Binder mutations in a nanobody against a P27 family phage terminase small subunit from Bradyrhizobium

The target is a P27 family phage terminase small subunit from Bradyrhizobium; the sequence may be one domain of it.
Target sequence: MTKSNGTAPKHLRKESGEFFKHVMRDFDLDEHHVILLTKACEALDRIEEARAAIKTHGLTYTDRFGTPRARTEVAIERDNRLAVARLFRELGLDLAADGKTAPPALPANR
Starting nanobody, the first baseline: QVQLQESGGGLVQAGGSLRLSCAASGNINSLYRMGWYRQAPGKEREFVAGILPSVLPDYADSVKGRFTISRDNAKNTVYLQMNSLKPEDTAVYYCAVTRLSLRSSGEPKYYWGQGTQVTVSS

Here is the predicted structure of the unmutated complex.
């Protein structure tokens, strides 16, 4: 019988699955935080998929009336970026220090 | 302990391209965000781009569509492809790495490179 110790949920893509495993290894998450982490990894997968589609097809398409429209993947990416930010905040994981325009502290060097 | 080595800066004419690289030594995994900041003379350091290894790149508005960040996790190296360069992109570019942390565990630790000069002439 194979143990699932150190195993990411099977539905996660490779990159988010590795992230999941590293968080589980390095942080002591309770059961509800593991659910939040799983949801965050799912959102990361949607972002990856949306960005790939946008890279292939661009940001817009022309509808049958000749009007440019945003591709659905643009909204998927935006919504899932917001979801990741909220889920990381609920998990207490700090991404905000790098995602803002605030200047970081410089090391003392010459 | 993480040490960072930037390369790829230089002088280029407006409209040109440069590719910056930053190799990290030490234990870097998917919990580490790698990115780029820049500082022009007389200005504060500003965020340019950052990436987590799980495909979450982020860009400052001023560089979206022109710059692309990417990461080679096997080499612990982050790249910044800078296209359609403008004179206002002239700055020292700093590689930065930080590990995700719990807010309750204190301030995040940043690791910085020494910087590489990018000069865009008109």
Every structure and every effect described here is computed, by predicting the complex and scoring its binding interface, and none is measured.

Round 1 combines Val55→Trp in CDR2 with Arg99→Ile in CDR3. In the baseline, Val55 rests against the target's Glu48, and Arg99 forms a salt bridge with the target's Asp26. If you make this pair of mutations, binding is predicted to go down sharply. The model settles on no reliable placement for either new side chain. Isoleucine carries no charge and cannot replace the salt bridge, which probably contributes, though the bulky Trp55 may matter too. The baseline stays.

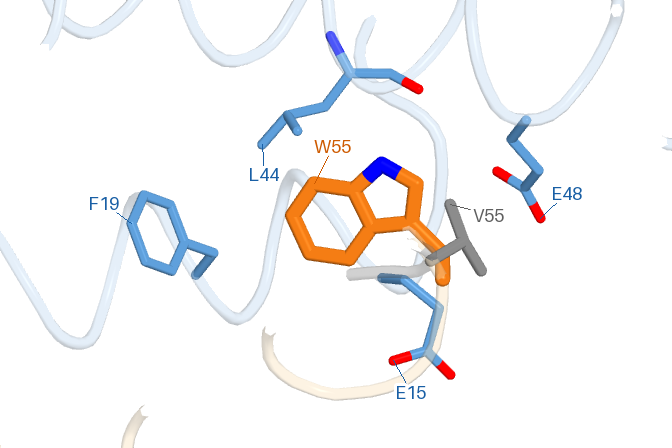
Close-up of Val55→Trp, the variant laid onto the earlier design's pose, with the old side chain gray, the new one orange and target residues Glu15, Phe19, Leu44 and Glu48 blue. Throughout, dashed lines are the polar contacts of just the one model drawn; the description keeps to bonds found in a majority of the models.

Round 2 joins Ser54→Leu in CDR2 to Leu100→Phe and Leu102→Arg in CDR3. Ser54 only grazes the target around Glu15 and Phe19. Leu100 lies against Phe19, Asp94 and Leu95 of the target, and Leu102 against its Phe27 and Leu93. With these three mutations, predicted binding weakens, and the new contacts cannot be read with confidence. Arg102 puts a charge where a greasy side chain met greasy neighbors, a likely part of the cost. The baseline is unchanged.

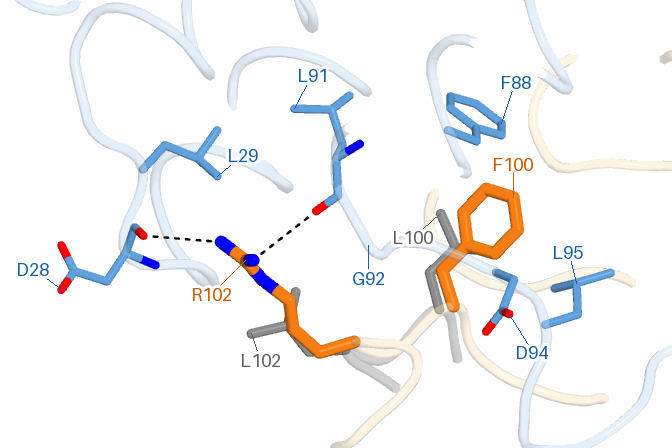
Close-up of Leu100→Phe and Leu102→Arg, with target residues Asp28, Leu29, Phe88, Leu91, Gly92, Asp94 and Leu95.

Round 3 tests Arg33→His in CDR1 with Leu100→Gln in CDR3. Arg33 makes only slight contact with the target's Leu95, while Leu100 sits against Phe19, Asp94 and Leu95. Per the model, the pair probably impairs recognition of the target, and severely. No dependable pose emerges for either residue. Glutamine is polar and suits the hydrophobic Phe19 and Leu95 less well than leucine does, a plausible reason. The baseline holds.

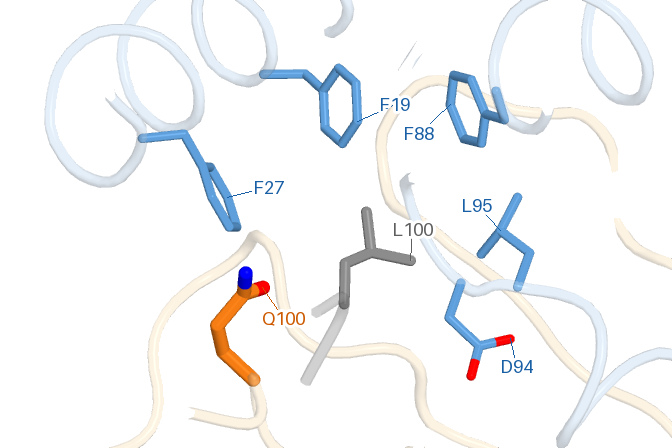
Close-up of Leu100→Gln, the variant laid onto the earlier design's pose, with target residues Phe19, Phe27, Phe88, Asp94 and Leu95.

Round 4 places two histidines in CDR1, Asn29→His and Arg33→His. Asn29 rests on the target's His22, and Arg33 again just brushes Leu95. I'd call this pair a predicted loser for binding the target. The positions of both histidines remain uncertain, so the contacts offer no clear explanation. The baseline is kept.

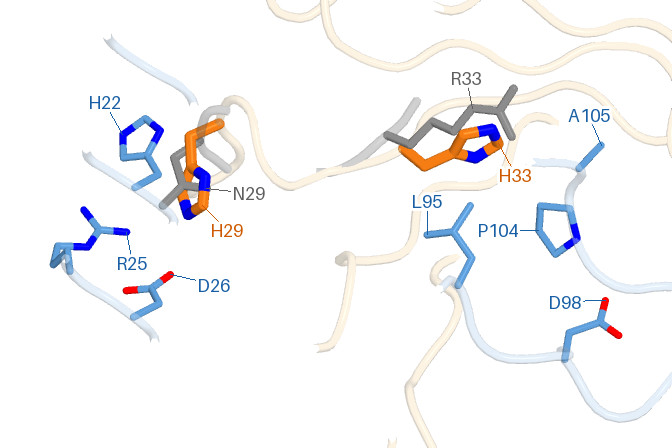
Close-up of Asn29→His and Arg33→His, with target residues His22, Arg25, Asp26, Leu95, Asp98, Pro104 and Ala105.

Round 5 pairs Ser54→Thr in CDR2 with Ser101→Arg in CDR3. Ser54 lightly touches the target near Glu15, and Ser101 is held to Asp94 by a hydrogen bond between the two backbones. If you make both mutations, binding is predicted to go up. Thr54 now rests against Glu15; Arg101 keeps the backbone pairing and adds a salt bridge to Asp94. Elsewhere, Arg33 gains a hydrogen bond to the backbone of the target's Ala97. Opposite charges at 101 and Asp94 plausibly help, although the round does not separate the two mutations. Both are carried forward in the new baseline.

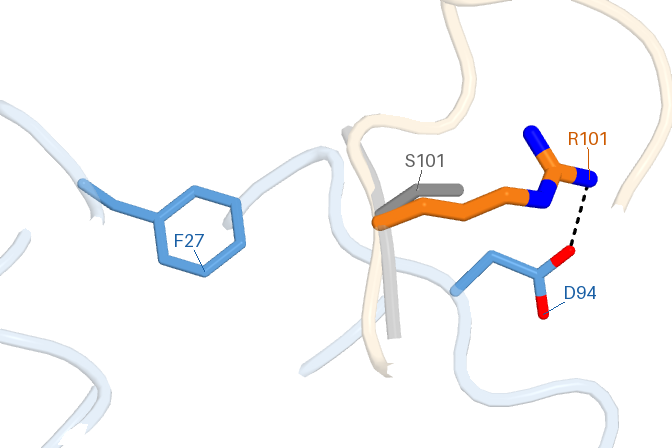
Close-up of Ser101→Arg, with target residues Phe27 and Asp94.

Round 6 changes Leu52→Val and Asp58→Lys in CDR2 and Arg103→Gln in CDR3. Leu52 touches the target's Leu95, and Asp58 skims Arg81 and the Ala97 to Gly99 stretch. Arg103 lies near Arg89, Gly92 and Asp94 and shares a backbone pairing with Gly92. With this trio, predicted binding weakens greatly. None of the new side chains is placed reliably. Lys58 brings positive charge toward the target's Arg81, a possible source of repulsion. The baseline remains.

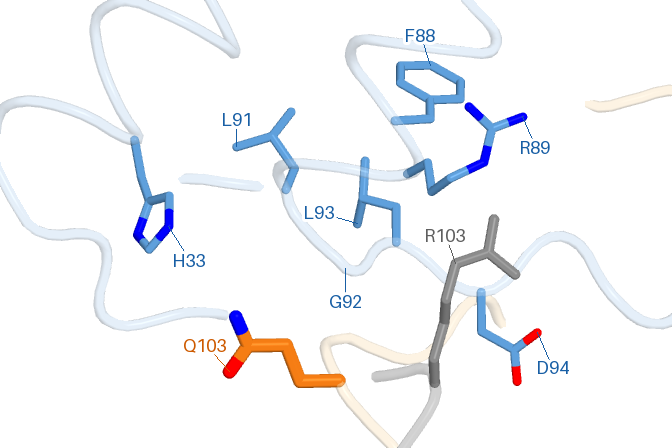
Close-up of Arg103→Gln, with target residues His33, Phe88, Arg89, Leu91, Gly92, Leu93 and Asp94.

Round 7 makes Arg33→Tyr in CDR1 and Lys109→Tyr in CDR3. Arg33 now hydrogen-bonds to the backbone of the target's Ala96 and Ala97, whereas Lys109 has no lasting contact. Per the model, the pair probably impairs recognition of the target by a wide margin. Neither tyrosine has a trustworthy position. Losing the arginine's hydrogen bonds may contribute, but the effect of Tyr109 is unknown. The baseline stands.

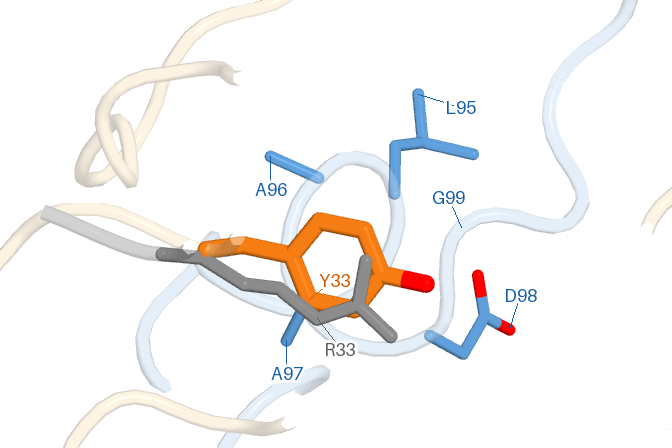
Close-up of Arg33→Tyr, with target residues Leu95, Ala96, Ala97, Asp98 and Gly99.

Round 8 brings in Ser30→Tyr in CDR1 and Arg103→Tyr in CDR3. Ser30 nestles against the target's Phe19 and hydrogen-bonds to His22; Arg103 sits by Arg89, Gly92 and Asp94. I'd call the pair a predicted loser for binding the target. Yet Tyr30 reaches Glu15, Glu18, Phe19 and His22, and Tyr103 reaches His33, Leu91 and Gly92, with the backbone pairing to Gly92 intact. Leu100 loses its contact with Phe88. The larger side chains may disturb their surroundings, since added contacts alone would suggest a gain. The baseline is unaltered.

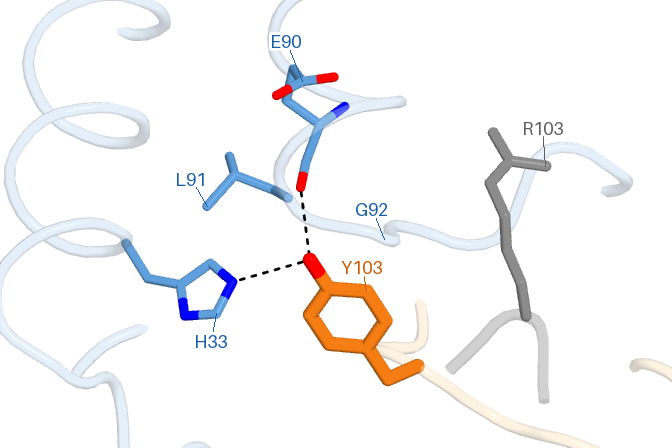
Close-up of Arg103→Tyr, the old binder laid onto the new pose, with target residues His33, Glu90, Leu91 and Gly92.

Round 9 combines Arg33→Glu in CDR1, Val55→Tyr in CDR2 and Arg103→His in CDR3. Arg33 bonds to the backbone of Ala96 and Ala97, the backbone of Val55 hydrogen-bonds to the target's Arg51, and Arg103 neighbors Arg89, Gly92 and Asp94. If you make these three mutations, binding is predicted to drop steeply. The model commits to no arrangement of the new residues. Glu33 reverses a charge close to the target's Asp98, so repulsion is one possible factor. The baseline persists.

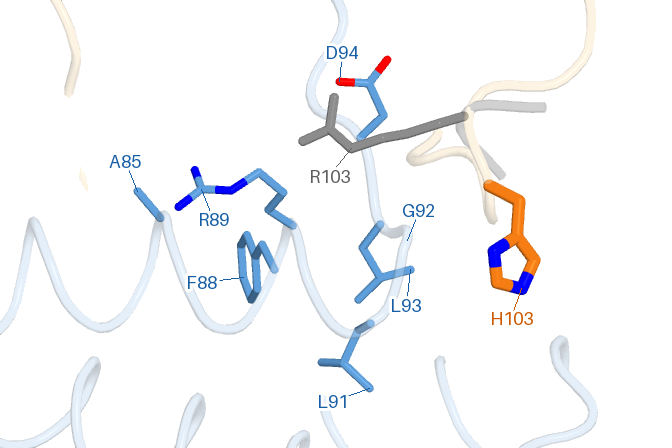
Close-up of Arg103→His, with target residues Ala85, Phe88, Arg89, Leu91, Gly92, Leu93 and Asp94.

Round 10 makes Arg33→Tyr in CDR1, Pro53→Leu in CDR2 and Ser104→Gly in CDR3. Arg33 holds the backbone of Ala96 and Ala97, Pro53 barely meets Glu15, and Ser104 has no steady partner on the target. With this set, predicted binding improves greatly. Tyr33 lies against Leu95 and Pro103, while Leu53 covers Glu15, Phe19 and Leu44. Thr54 gains hydrogen bonds to Glu15, and Gly104 still touches nothing. Leu53's greasy contact with Phe19 and Leu44 is a likely contributor, but the three mutations are not tested apart. All three enter the new baseline.

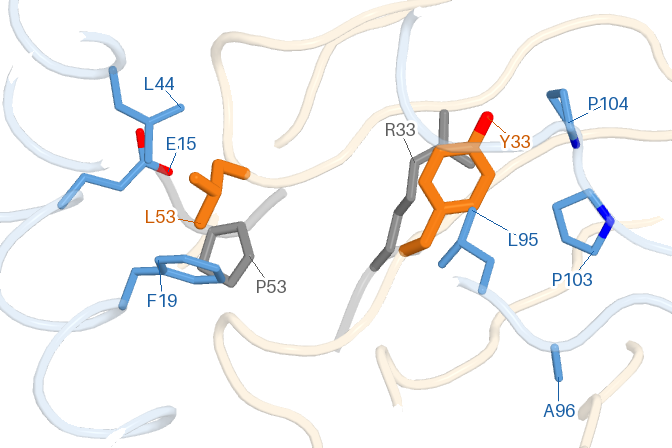
Close-up of Arg33→Tyr and Pro53→Leu, with target residues Glu15, Phe19, Leu44, Leu95, Ala96, Pro103 and Pro104.

Round 11 introduces three aromatics: Leu31→Phe in CDR1, Leu52→Tyr in CDR2 and Leu100→Tyr in CDR3. Leu31 fits among the target's Phe19, His22, Val23 and Asp26; Leu52 touches Phe88, and Leu100 touches Phe19 and Leu95. Per the model, this trio probably impairs recognition of the target, with a large loss. No new side chain is placed securely. All three are larger than leucine, so crowding is a reasonable suspicion. The baseline is retained.

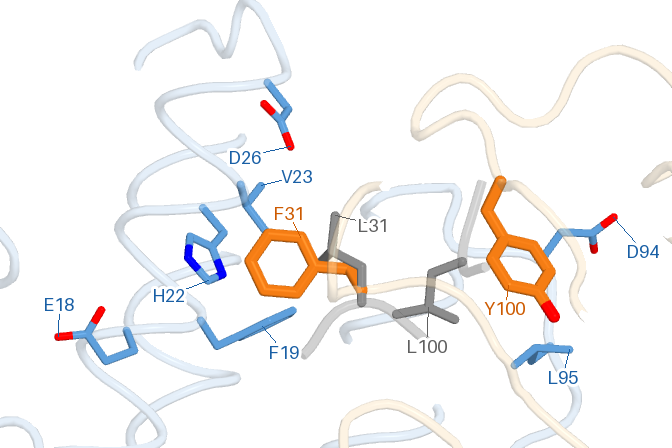
Close-up of Leu100→Tyr and Leu31→Phe, with target residues Glu18, Phe19, His22, Val23, Asp26, Asp94 and Leu95.

Round 12 tries Leu31→Val in CDR1 and Val55→Glu in CDR2. Leu31 occupies the same Phe19, His22, Val23 and Asp26 site, and Val55 now lies against the target's Ile47, Glu48 and Arg51. I'd call the pair a heavy predicted loser for binding the target. Neither replacement has a dependable pose. Glu55 would bring negative charge toward Glu48, a possible penalty, though nearby Arg51 could offset it. The baseline continues.

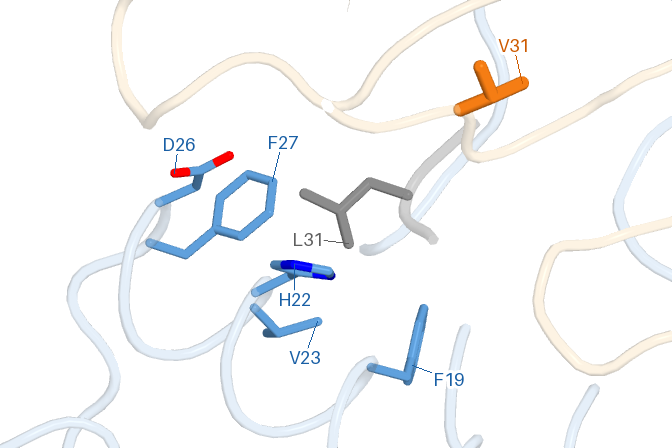
Close-up of Leu31→Val, the variant laid onto the earlier design's pose, with target residues Phe19, His22, Val23, Asp26 and Phe27.

Round 13 makes Val55→Thr in CDR2 and Arg103→His in CDR3. Val55 contacts Ile47, Glu48 and Arg51; Arg103 hydrogen-bonds to the backbone of Arg89 and pairs through its own backbone with Gly92. If you make both mutations, binding is predicted to stay put. Thr55 keeps Ile47 and Glu48, and His103 keeps the backbone pairing. Threonine is close to valine in size, which may explain the tolerance. The baseline does not change.

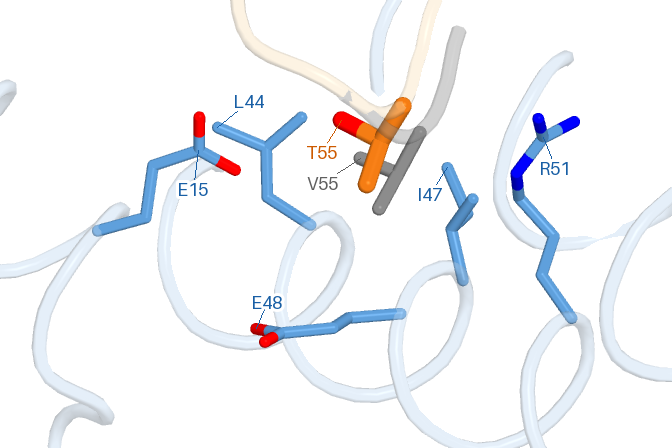
Close-up of Val55→Thr, with target residues Glu15, Leu44, Ile47, Glu48 and Arg51.

Round 14 combines Asn29→Tyr and Leu31→Ile in CDR1 with Tyr110→Asn in CDR3. Asn29 rests on His22, Leu31 on the Phe19, His22, Val23 and Asp26 site, and Tyr110 on the target's Ala102 and Pro103. With these mutations, predicted binding holds steady. Tyr29 adds hydrogen bonds to Arg25 and Asp26, Ile31 keeps its neighbors and adds Phe27, and Asn110 hydrogen-bonds to Asp98. Isoleucine matches leucine in size and greasiness, consistent with its retained contacts. The baseline is not replaced.

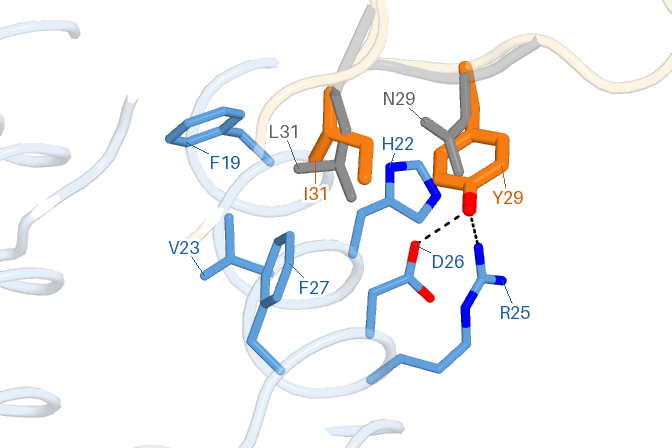
Close-up of Leu31→Ile and Asn29→Tyr, with target residues Phe19, His22, Val23, Arg25, Asp26 and Phe27.

Round 15 pairs Ser30→Tyr in CDR1 with Leu100→Phe in CDR3. Ser30 touches Phe19 and hydrogen-bonds to His22, while Leu100 rests on Phe19 and Leu95. Per the model, the pair probably impairs recognition of the target. Tyr30 meets Glu15, Glu18 and His22 but loses the hydrogen bond; Phe100 gains Phe88, Leu93 and Asp94. Three binder tyrosines, 33, 37 and 110, let go of Pro103. The added bulk may cost more at the edges than it gains locally. The baseline stays in place.

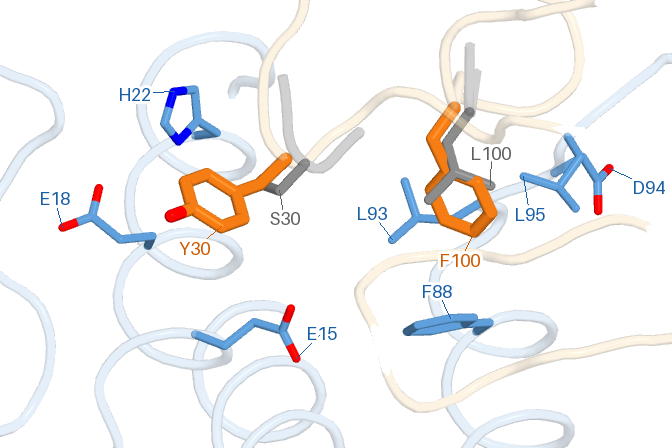
Close-up of Leu100→Phe and Ser30→Tyr, with target residues Glu15, Glu18, His22, Phe88, Leu93, Asp94 and Leu95.

Round 16 trims Ser30→Gly in CDR1 and changes Arg99→His in CDR3. Ser30 has its Phe19 contact and His22 hydrogen bond; Arg99 has its salt bridge with Asp26. I'd call this pair a strong predicted loser for binding the target. Gly30 scarcely meets His22, His99 finds no stable partner, and the binder shifts. Tyr32 takes up Phe19 and His22 as Leu31 leaves them. Loss of the salt bridge is a likely factor, alongside the lost serine side chain. The baseline endures.

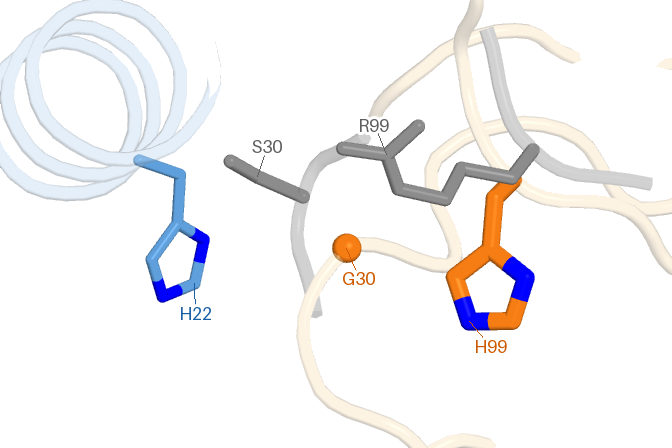
Close-up of Ser30→Gly and Arg99→His, the old binder laid onto the new pose, with target residue His22.

Round 17 makes Tyr33→Arg in CDR1, restoring the starting residue, and Leu102→Phe in CDR3. Tyr33 lies on Leu95 and Pro103, and Leu102 on Phe27. If you make both mutations, binding is predicted to go up. Arg33 keeps Leu95, while Phe102 spans Phe27, Leu29, His33, Leu91 and Leu93. The pose shifts, and Tyr37 gains a hydrogen bond to Asp98. A large aromatic side chain suits this mostly greasy patch, a probable reason, though Arg33 changes at the same time. Both mutations join the new baseline.

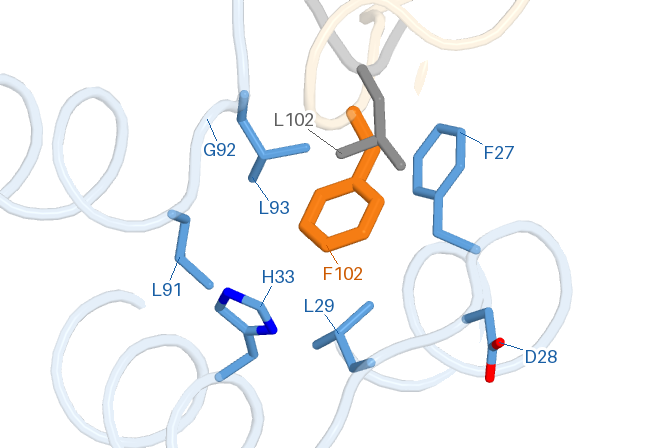
Close-up of Leu102→Phe, with target residues Phe27, Asp28, Leu29, His33, Leu91, Gly92 and Leu93.

Round 18 makes Asn29→Tyr and Arg33→Gln in CDR1 and Leu53→Tyr in CDR2. Asn29 touches His22, Arg33 touches Leu95, and Leu53 covers Glu15, Phe19 and Leu44. With this trio, predicted binding weakens markedly. Even so, Tyr29 gains bonds to Arg25 and Asp26, Gln33 keeps Leu95, and Tyr53 keeps its contacts while bonding to the backbone of Ser16. Ser30 loses its hydrogen bond to His22, and Tyr37 loses Asp98. These losses seem too small to explain the whole drop. The baseline is preserved.

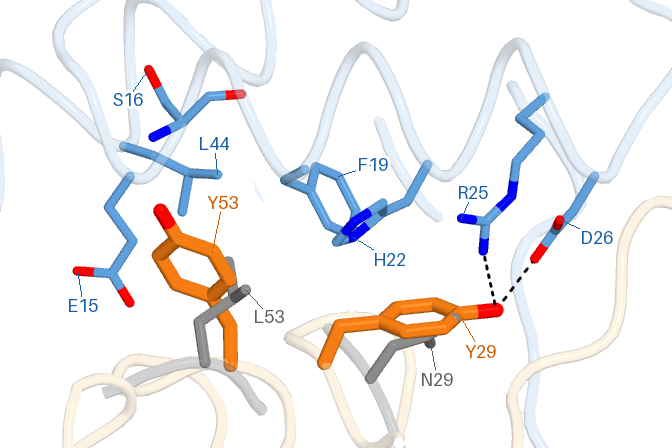
Close-up of Leu53→Tyr and Asn29→Tyr, with target residues Glu15, Ser16, Phe19, His22, Arg25, Asp26 and Leu44.

Round 19 pairs Leu31→Thr in CDR1 with Thr54→Leu in CDR2. Leu31 contacts Phe19, His22, Val23, Asp26 and Phe27; Thr54 binds Glu15 through both backbone and side chain. Per the model, the pair probably impairs recognition of the target. Thr31 gives up Asp26 and Phe27, and Leu54 retains only the backbone hydrogen bond and its packing against Glu15. Tyr37 also loses Asp98. Leucine has no polar side-chain group to bond Glu15, one likely cost. The baseline is kept.

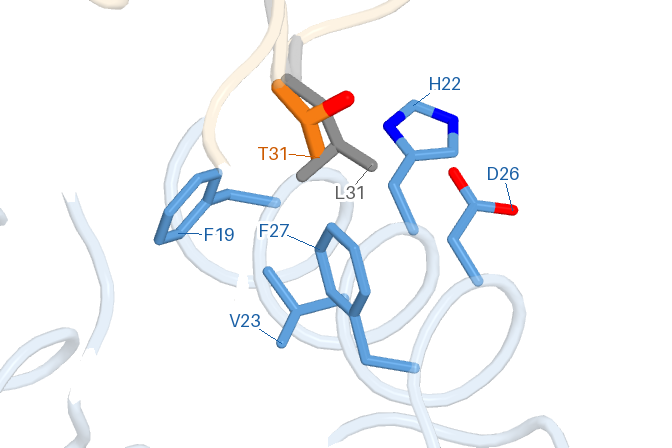
Close-up of Leu31→Thr, with target residues Phe19, His22, Val23, Asp26 and Phe27.

The best design overall is therefore the baseline set in round 17. It differs from the start by Pro53→Leu, Ser54→Thr, Ser101→Arg, Leu102→Phe and Ser104→Gly, and its predicted binding is far stronger.
Best design: QVQLQESGGGLVQAGGSLRLSCAASGNINSLYRMGWYRQAPGKEREFVAGILLTVLPDYADSVKGRFTISRDNAKNTVYLQMNSLKPEDTAVYYCAVTRLRFRGSGEPKYYWGQGTQVTVSS

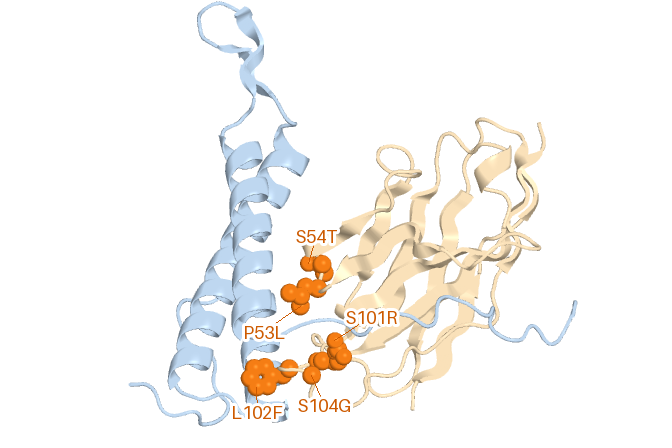
The whole final complex, with the target pale blue, the binder pale orange and the side chains that differ from the start shown as orange spheres.

Because every round changes at least two residues, what this target wants from a binder can only be stated as what the predictions favor. In CDR3, they favor Arg99 facing the target's Asp26; both rounds that replace it, with isoleucine or histidine, fall far behind. Arg101 facing Asp94 and a broad aromatic at 102, over Phe27, Leu29, His33, Leu91 and Leu93, each arrive in improving rounds, whereas arginine at 102 appears in a losing one. Leucine suits position 100, where phenylalanine, tyrosine and glutamine all accompany losses.

In CDR1, a small polar Ser30 beside Phe19 and His22 is favored over tyrosine or glycine. Position 31 wants a medium-sized greasy side chain: isoleucine is tolerated, while phenylalanine, valine and threonine all come with losses. In CDR2, Leu53 against Phe19 and Leu44 and Thr54 bonded to Glu15 look useful, and position 55 accepts valine or threonine but sits in far weaker designs when it is tryptophan, tyrosine or glutamate.

Other positions remain open. Arginine and tyrosine at 33 each occur in improving rounds, and tyrosine also in a failing one, so its neighbors seem to matter. Histidine at 103 is tolerated once and part of a large loss once; tyrosine at 29 is similarly mixed. The main things to avoid are removing the charge at 99, adding bulk at 30 or 55, and judging a mutation by its number of new contacts, since several rounds gain contacts and still lose predicted binding.